Mutating a nanobody against a PLAT domain-containing protein

The target was a PLAT domain-containing protein from Synergistaceae.

Target sequence: MILEKDLIFCEGKELSGGDAATDVIDLVKGGDAIGDEMYFVGVCSAAGAGGTSAVFSLETSDASDFSTKKALYRSDEVTLAELTAGKKLFAVRVPRGCKRYLRGYIDVTGTFTAGKVDMFLVEGDHHSYEDL

Starting nanobody, with both chains numbered sequentially rather than by an antibody scheme: QVQLVESGGSLVQPGGSLRLSCAASGRTLYIMVMGWFRQAPGKEREFVAAINLFFGDTNYADSAKGRFTLSRDNTKNTVYLQMNSLKPDDTAVYYCAASRKFSVDTDDGKYNYWGQGTQVTVSS

Backbone model:
């Protein structure tokens, strides 16, 4: 089973490309369509090299070109040492305030010569309460 | 495609210990939860334990609490079930399961991928 394509911001996105936006997810009927049970998740799909660090963001906008944008989430700095293949980099509940469009954004420090990340949305109820 | 392979099942005496392993392969980056179910002959499959691979939070069936410990190896796509103080009632086929959702759920219908099982037998 693989994730549905409309929940994927990027797959194998190269850090060597520098600061960059991901693909855009169109929520169509506005941000409340995302619901309370969605997580923004990033994983390292290939080990980083050459750079120093990266910061990953979830951005939202009313405009498909992101001319007016808001950051909903910004990760802690992910160091080169943490950018190892298979590493789960972050997972956060999608905050309230989503507009029609969502995208991931990557800010790099230094010049990467290798490294790939996947960023996507995941359904699920991450239990922070004891149900048992 | 994700494949799950269990190992570590064997025959042990009551009061003994076993460590089960489940290794995931394929598109494992998208697996969020891994866990264990078991099925004794003539019984329905039942939840044992599961762990969220990002947050590390766990859920244990009442029959497992205090005796079984679930852990993960972040580098190997592998989860472990340490089973201590084993009883004859623990005799079952143990199945590894994985989910693409974050829910650490006791319902086996919430799990997308299943292993073939490993036999645990607790008897003299």
């Amino acid at each position: 089973m693989i994730l549905e394509k409309d929940l994927i911001f990027c797959e194998g996105k190269e850090l060597s490309g520098g600061d960059a936006a991901t693909d855009v997810i169109d929520l169509v009927k506005g941000g409340d369509a995302i619901g309370d049970e969605m997580y923004f998740v990033g994983v390292c799909s290939a080990a980083g090299a050459g750079g120093t660090s990266a910061v990953f963001s979830l951005e939202t906008s009313d405009a498909s070109d992101f001319s007016t944008k808001k950051a909903l989430y910004r990760s802690d700095e992910v160091t080169l040492a943490e950018l190892t293949a298979g590493k789960k980099l972050f997972a956060v509940r999608v905050p309230r305030g989503c507009k029609r469009y969502l995208r991931g954004y990557i800010d790099v420090t230094g010049t990467f010569t290798a490294g790939k990340v996947d960023m996507f949305l995941v359904e699920g109820d991450h239990h922070s309460y004891e149900d048992l | 495609q994700v494949q799950l392979v269990e190992s570590g099942g064997s025959l042990v005496q009551p009061g003994g210990s076993l460590r089960l392993s489940c290794a995931a392969s394929g598109r494992t980056l998208y697996i969020m939860v891994m866990g264990w179910f078991r099925q004794a002959p003539g019984k329905e499959r039942e939840f044992v334990a599961a762990i969220n691979l990002f947050f590390g939070d766990t859920n244990y069936a009442d029959s497992a609490k205090g005796r079984f410990t679930l852990s993960r190896d972040n580098t190997k796509n592998t989860v472990y079930l340490q089973m201590n103080s084993l009883k004859p009632d623990d005799t079952a086929v143990y199945y590894c399961a994985a989910s693409r959702k974050f829910s650490v759920d006791t319902d086996d219908g919430k799990y997308n991928y299943w292993g073939q099982g490993t036999q645990v037998t607790v008897s003299s």

Every structure and every gain, loss or lack of change described here was computed, not measured.

Candidate 1. Carrying isoleucine in place of Arg100 in CDR3, the binder was predicted to bind far better than the starting nanobody. The arginine had only grazed target Val122 and Glu123, and the isoleucine was similarly peripheral to target Leu3 and Val122. Such faint contacts did not explain the gain, although a compact nonpolar side chain may have suited these hydrophobic neighbours. This candidate became the parent sequence.

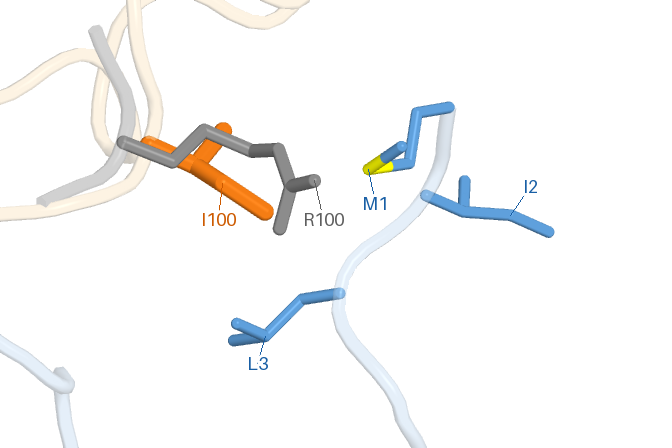
Isoleucine (orange) in place of binder Arg100 (gray), with target Met1, Ile2 and Leu3 in blue. Throughout, dashed lines are the polar contacts of just the one model drawn; the text follows the consensus of the predictions, so the two can differ.

Candidate 2. As a result of aspartate in place of Tyr30 in CDR1 and lysine in place of Asp57 in CDR2, predicted affinity fell sharply. In the parent sequence, Tyr30 lay against target Leu3, Asp118 and Phe120 and hydrogen-bonded to Asp118, while Asp57 hydrogen-bonded to target His126. The candidate could not be placed reliably on the target, so its contacts were unknown. Repulsion from target Asp118 was one possible cause. Both mutations were dropped.

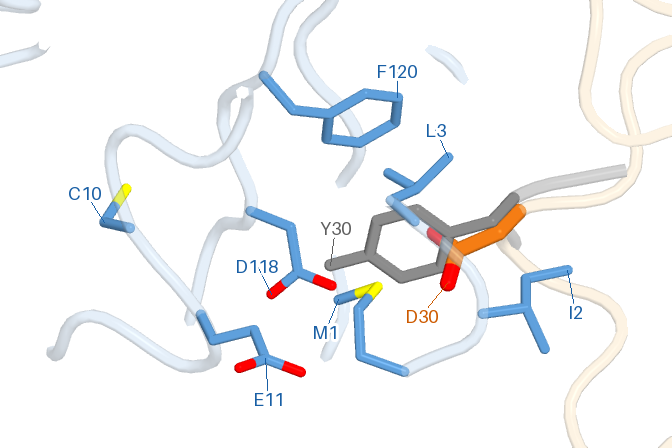
Aspartate in place of binder Tyr30, with target residues including Leu3, Glu11, Asp118 and Phe120.

Candidate 3. Once it had proline in place of Asp57 and arginine in place of CDR3's Tyr113, the binder was expected to grip far more loosely than the parent sequence. Proline gave up the hydrogen bond to target His126, and position 113 went from brushing target Ile2 to brushing Met1. The binder also shifted: its Ile100 reached target Met1, but its Phe55 left target Tyr39 and its Ser103 lost a hydrogen bond to the backbone of target Asp125. Either mutation could have been responsible, and neither was kept.

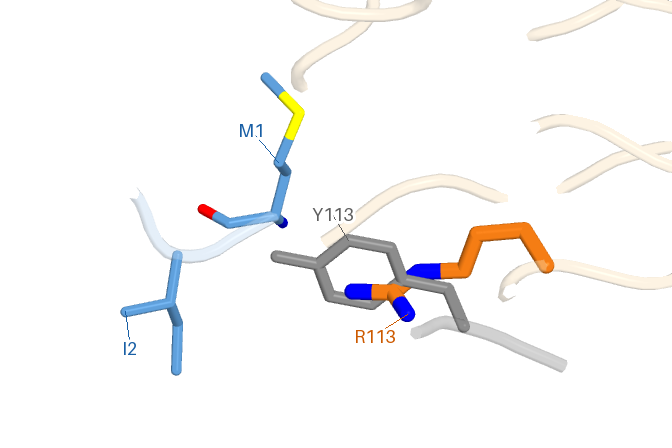
Arginine in place of binder Tyr113, with target Met1 and Ile2.

Candidate 4. The thing to know about arginine in place of Leu29 in CDR1 and methionine in place of Phe102 in CDR3 was that together they weakened the modelled interaction. Leucine had rested on target Val43, Ser45 and Gly86. Arginine kept Val43 and formed a salt bridge with target Asp118, while binder Tyr30 moved its hydrogen bond from Asp118 to target Glu11. Methionine preserved the phenylalanine's contacts except target Ala91. The new salt bridge may have displaced a better interaction, and the parent sequence stood.

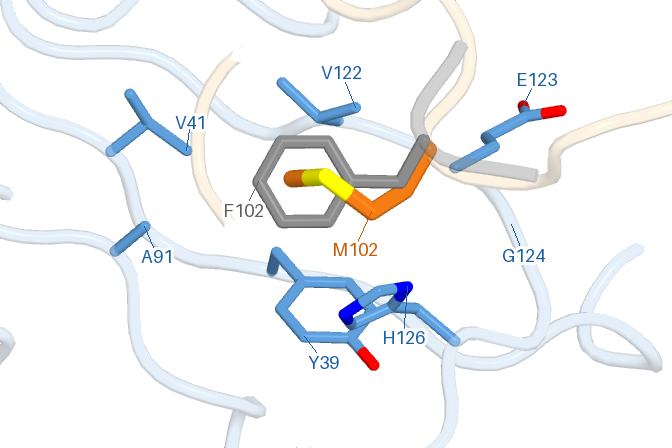
Methionine in place of binder Phe102, with target residues including Tyr39, Ala91, Val122 and Glu123.

Candidate 5. Predicted affinity for the variant with tyrosine in place of Leu29 went down steeply. Tyrosine stayed against target Ser45 and Gly86 and added a hydrogen bond to the Ser45 backbone, but lost Val43. Binder Tyr30 also gained a hydrogen bond to target Glu11. The added polar contacts apparently could not make up for a bulky ring where leucine fitted, and leucine was retained.

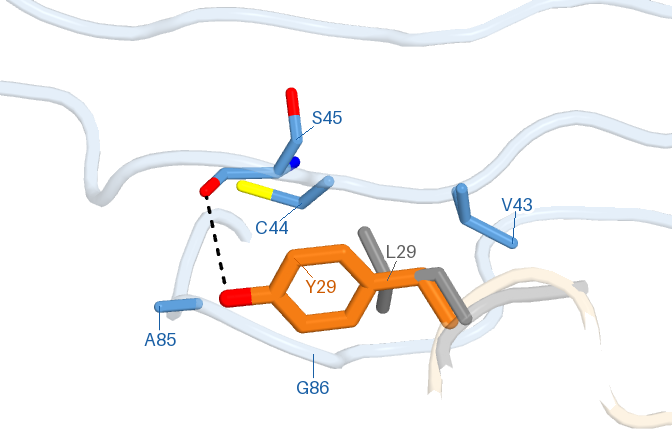
Tyrosine in place of binder Leu29, with target residues including Val43, Ser45 and Gly86.

Candidate 6. Here is what glutamine in place of Leu53 in CDR2 and tyrosine in place of Asn112 in CDR3 did to the binder: they lowered its computed affinity. Position 53 only skimmed target Lys88 with either side chain. Tyrosine reached target Met1, where asparagine had had no lasting partner, and binder Ile100 settled against target Leu3. These added contacts did not account for the decline. The pair was discarded.

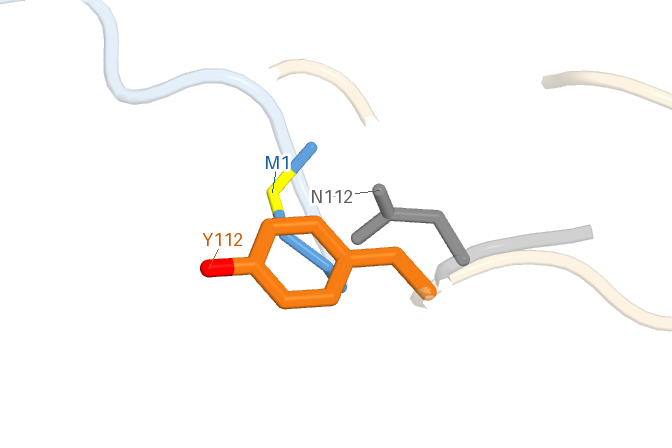
Tyrosine in place of binder Asn112, with target Met1.

Candidate 7. Carrying tryptophan in place of Tyr30, the binder was impaired in predicted binding relative to the parent sequence. Tryptophan kept the tyrosine's contacts, including the hydrogen bond to target Asp118, and spread onto target Met1, Ile8 and Glu11. Binder Ile100 again met target Leu3. A wider footprint was therefore no guarantee of improvement, perhaps because the larger ring sat less comfortably. Tyrosine stayed.

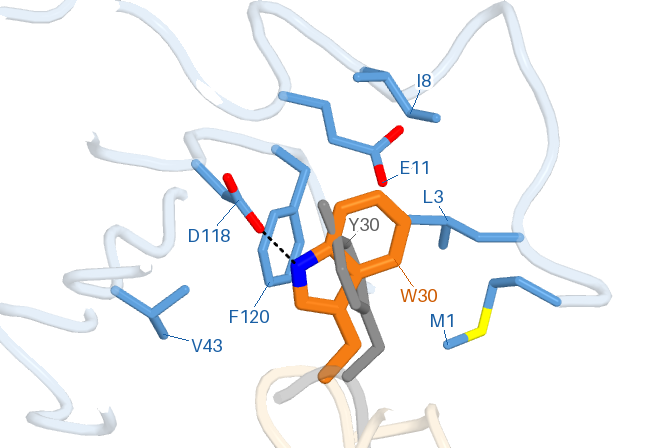
Tryptophan in place of binder Tyr30, with target residues including Leu3, Ile8, Glu11, Asp118 and Phe120.

Candidate 8. As a result of phenylalanine in place of Met32 in CDR1 and methionine in place of Phe102, predicted affinity increased. Met32 had touched target Phe120 and Val122, and the ring extended this to Val41 and Lys88. The backbones of binder Thr28 and Ile31 gained hydrogen bonds to target Lys88, while binder Phe54 left Val41. Met102 lost target Ala91 but held Tyr39, Val122, Gly124 and the backbone hydrogen bond with Glu123. Fuller packing on the target's hydrophobic strands plausibly seated CDR1 better, though neither mutation was tested alone. Both entered the parent sequence.

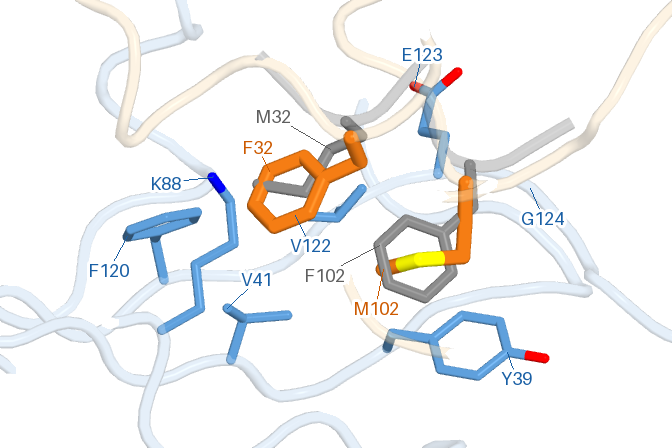
Methionine in place of binder Phe102 and phenylalanine in place of binder Met32, with target residues including Tyr39, Val41, Lys88, Phe120 and Val122.

Candidate 9. Once methionine was put in place of Phe54 in CDR2, the binder was expected to grip about as tightly as the parent sequence. Both side chains lay against target Lys88, Phe90 and Ala91, and binder Tyr30 picked up target Met1. This patch seemed to accept a flexible hydrophobic chain as readily as a ring. With no clear gain, Phe54 remained.

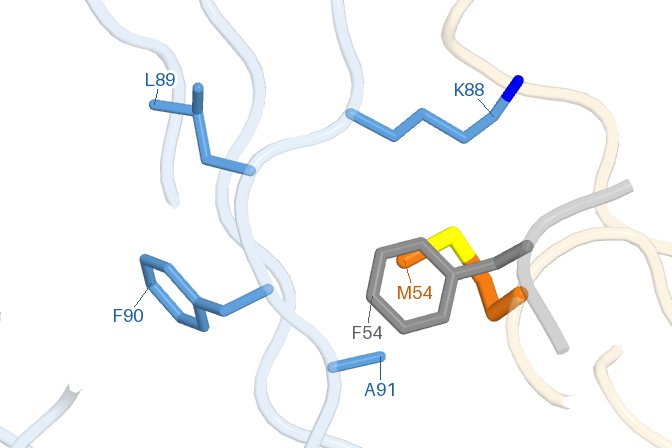
Methionine in place of binder Phe54, with target Lys88, Leu89, Phe90 and Ala91.

Candidate 10. The thing to know about phenylalanine in place of Leu29, combined with methionine in place of Phe54, was that it greatly weakened the predicted interaction. Phe29 touched target Val43, Ser45 and Gly86 just as leucine had, while Met54 kept target Lys88 and Ala91 but lost Phe90. Because the methionine alone had been neutral, the ring at 29 was the likelier cause, possibly through a poor fit that its unchanged partners did not reveal. Neither mutation was carried forward.

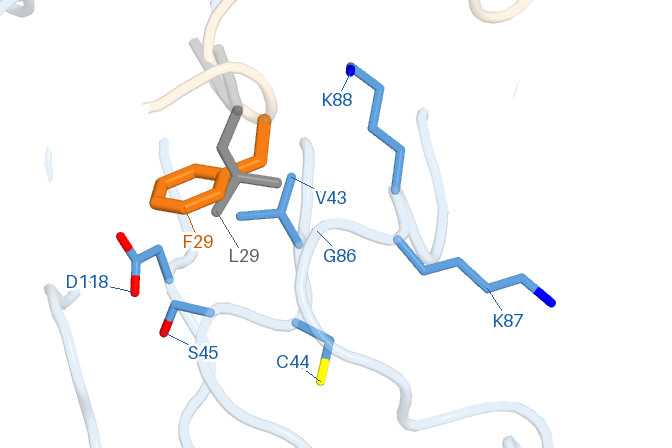
Phenylalanine in place of binder Leu29, with target residues including Val43, Ser45 and Gly86.

Candidate 11. Predicted affinity for the variant with methionine in place of Tyr30 and tyrosine in place of CDR2's Phe55 went far down. Tyr30 had hydrogen-bonded to target Asp118, and Phe55 had nestled against target Tyr39, Ala91 and His126. No trustworthy bound arrangement emerged, so any explanation rested on chemistry alone: methionine lacked the ring and hydroxyl used at 30, and a new hydroxyl at 55 might have been hard to accommodate. The parent sequence was unchanged.

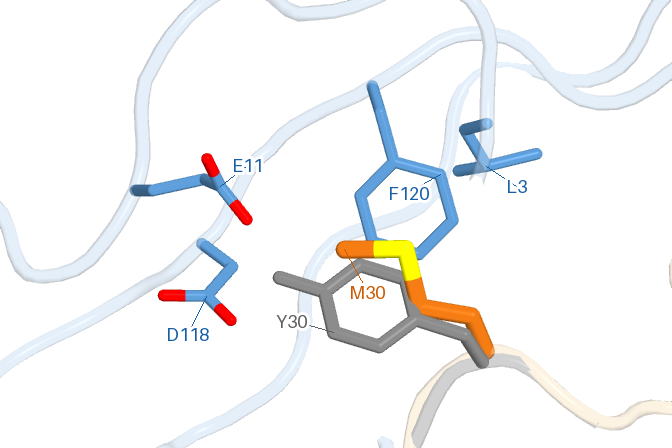
Methionine in place of binder Tyr30, with target Leu3, Glu11, Asp118 and Phe120.

Candidate 12. Here is what isoleucine in place of Phe32 and lysine in place of CDR3's Ser103 did: they lowered modelled affinity. Of the ring's target partners, isoleucine kept only Val122, and binder Thr28 and Ile31 lost their hydrogen bonds to target Lys88. Lysine traded serine's hydrogen bond to the target Asp125 backbone for contact with target Ser128. Binder Phe54 moved from target Phe90 to Val41 and Val43, and binder Tyr30 reached target Glu11. Either mutation could have been costly, and both were set aside.

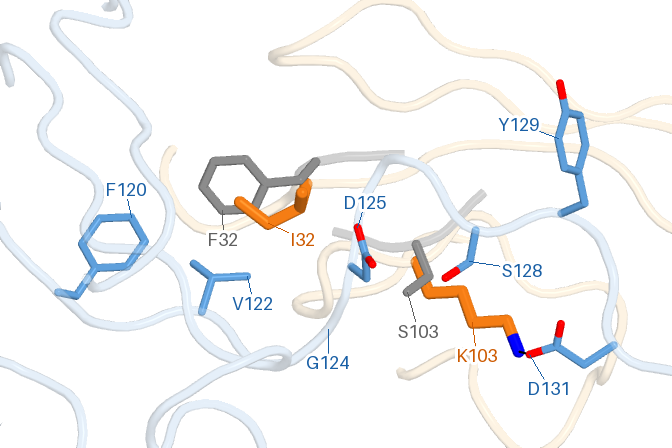
Isoleucine in place of binder Phe32 and lysine in place of binder Ser103, with target residues including Phe120, Val122, Asp125 and Ser128.

Candidate 13. Carrying threonine in place of Ser103 and glutamate in place of Lys110, both in CDR3, the binder improved on the parent sequence in predicted binding. Threonine preserved the hydrogen bond to the target Asp125 backbone, position 110 had no persistent target contact before or after, and binder Tyr113 came to rest on target Ile2. The contacts said little about the cause. Branched threonine may have steadied the loop, or the charge reversal may have acted indirectly. Both mutations joined the parent sequence.

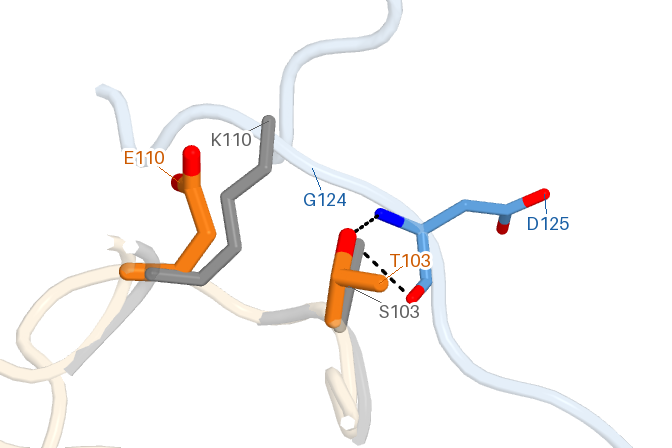
Threonine in place of binder Ser103 and glutamate in place of binder Lys110, with target Gly124 and Asp125.

Candidate 14. As a result of histidine in place of Tyr30 and asparagine in place of Phe32, computed affinity decreased greatly. Histidine held target Phe120 but lost Leu3 and Asp118. Asparagine hydrogen-bonded to target Lys88 but supplied none of the phenylalanine's packing. Binder Thr28 also lost its hydrogen bond to Lys88, and binder Leu29 its contact with target Lys87. Smaller, more polar side chains probably left the hydrophobic strands poorly covered. Neither was adopted.

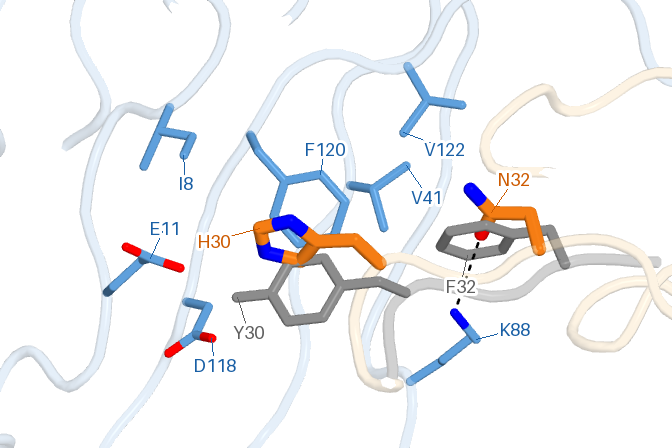
Histidine in place of binder Tyr30 and asparagine in place of binder Phe32, with target residues including Val41, Lys88, Asp118 and Phe120.

Candidate 15. Once it had glutamate in place of Tyr30 and threonine in place of Asn112, the binder was predicted to hold the target far more loosely than the parent sequence did. Glutamate abandoned target Leu3, Asp118 and Phe120 and touched only Met1. Threonine lost the contact that Asn112 by then made with target Ile2, and binder Leu29 lost target Lys87. An acid near target Asp118 and Glu11 was probably unfavorable, though its effect was not isolated. The parent sequence was kept.

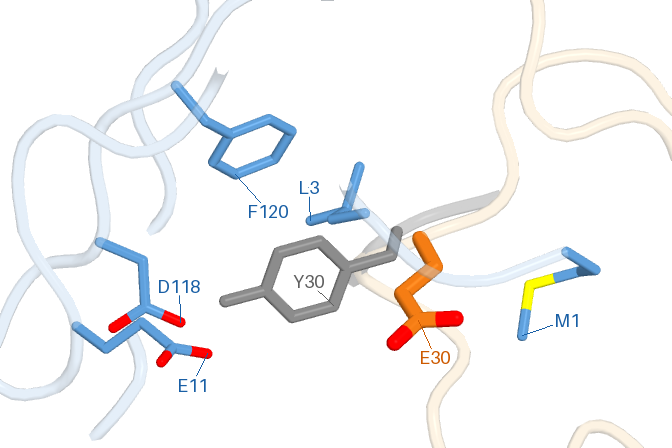
Glutamate in place of binder Tyr30, with target Met1, Leu3, Glu11, Asp118 and Phe120.

The best design overall was candidate 13, which differed from the start by carrying Phe32, Ile100, Met102, Thr103 and Glu110. Its interface was modelled with confidence, and its predicted binding was far better than that of the starting nanobody.

Final sequence: QVQLVESGGSLVQPGGSLRLSCAASGRTLYIFVMGWFRQAPGKEREFVAAINLFFGDTNYADSAKGRFTLSRDNTKNTVYLQMNSLKPDDTAVYYCAASIKMTVDTDDGEYNYWGQGTQVTVSS

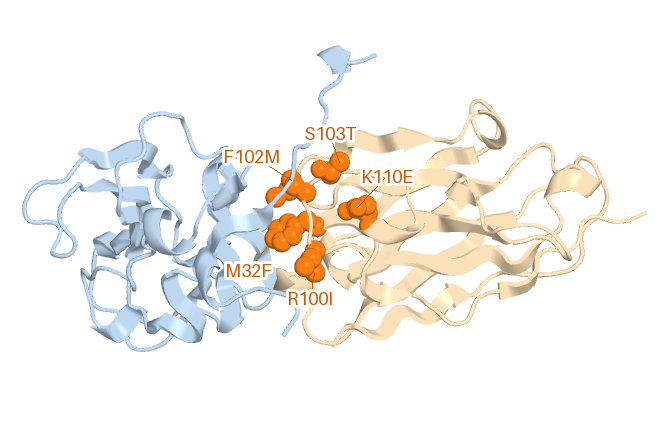
The whole final complex, with the target in pale blue, the binder in pale orange and the side chains that differ from the start as orange spheres.

The predictions favored a binder that covered the target's hydrophobic strands with well-sized side chains. In CDR1, that meant leucine at 29 against target Val43, tyrosine at 30 lying on target Phe120 and hydrogen-bonding to Asp118, and phenylalanine at 32 spanning target Val41, Lys88, Phe120 and Val122. In CDR2, either phenylalanine or methionine served at 54, while Phe55 and Asp57 stayed beside target His126, having been changed only in paired mutations.

In CDR3, isoleucine rather than arginine at 100 gave the clearest predicted gain. Binder Lys101 formed a salt bridge with target Glu123, and a hydrophobic residue at 102 lay on target Tyr39 and Val122 while pairing its backbone with Glu123. A small hydroxyl side chain at 103 reached the backbone of target Asp125. Binder Phe32 and Met102 were favored as a pair, as were Thr103 and Glu110.

The predictions disfavored candidates with a ring or arginine at binder position 29, any tested replacement for Tyr30, isoleucine or asparagine at 32, or lysine at 103, though many of these carried a second mutation. Fit appeared to matter more to this target than added contacts.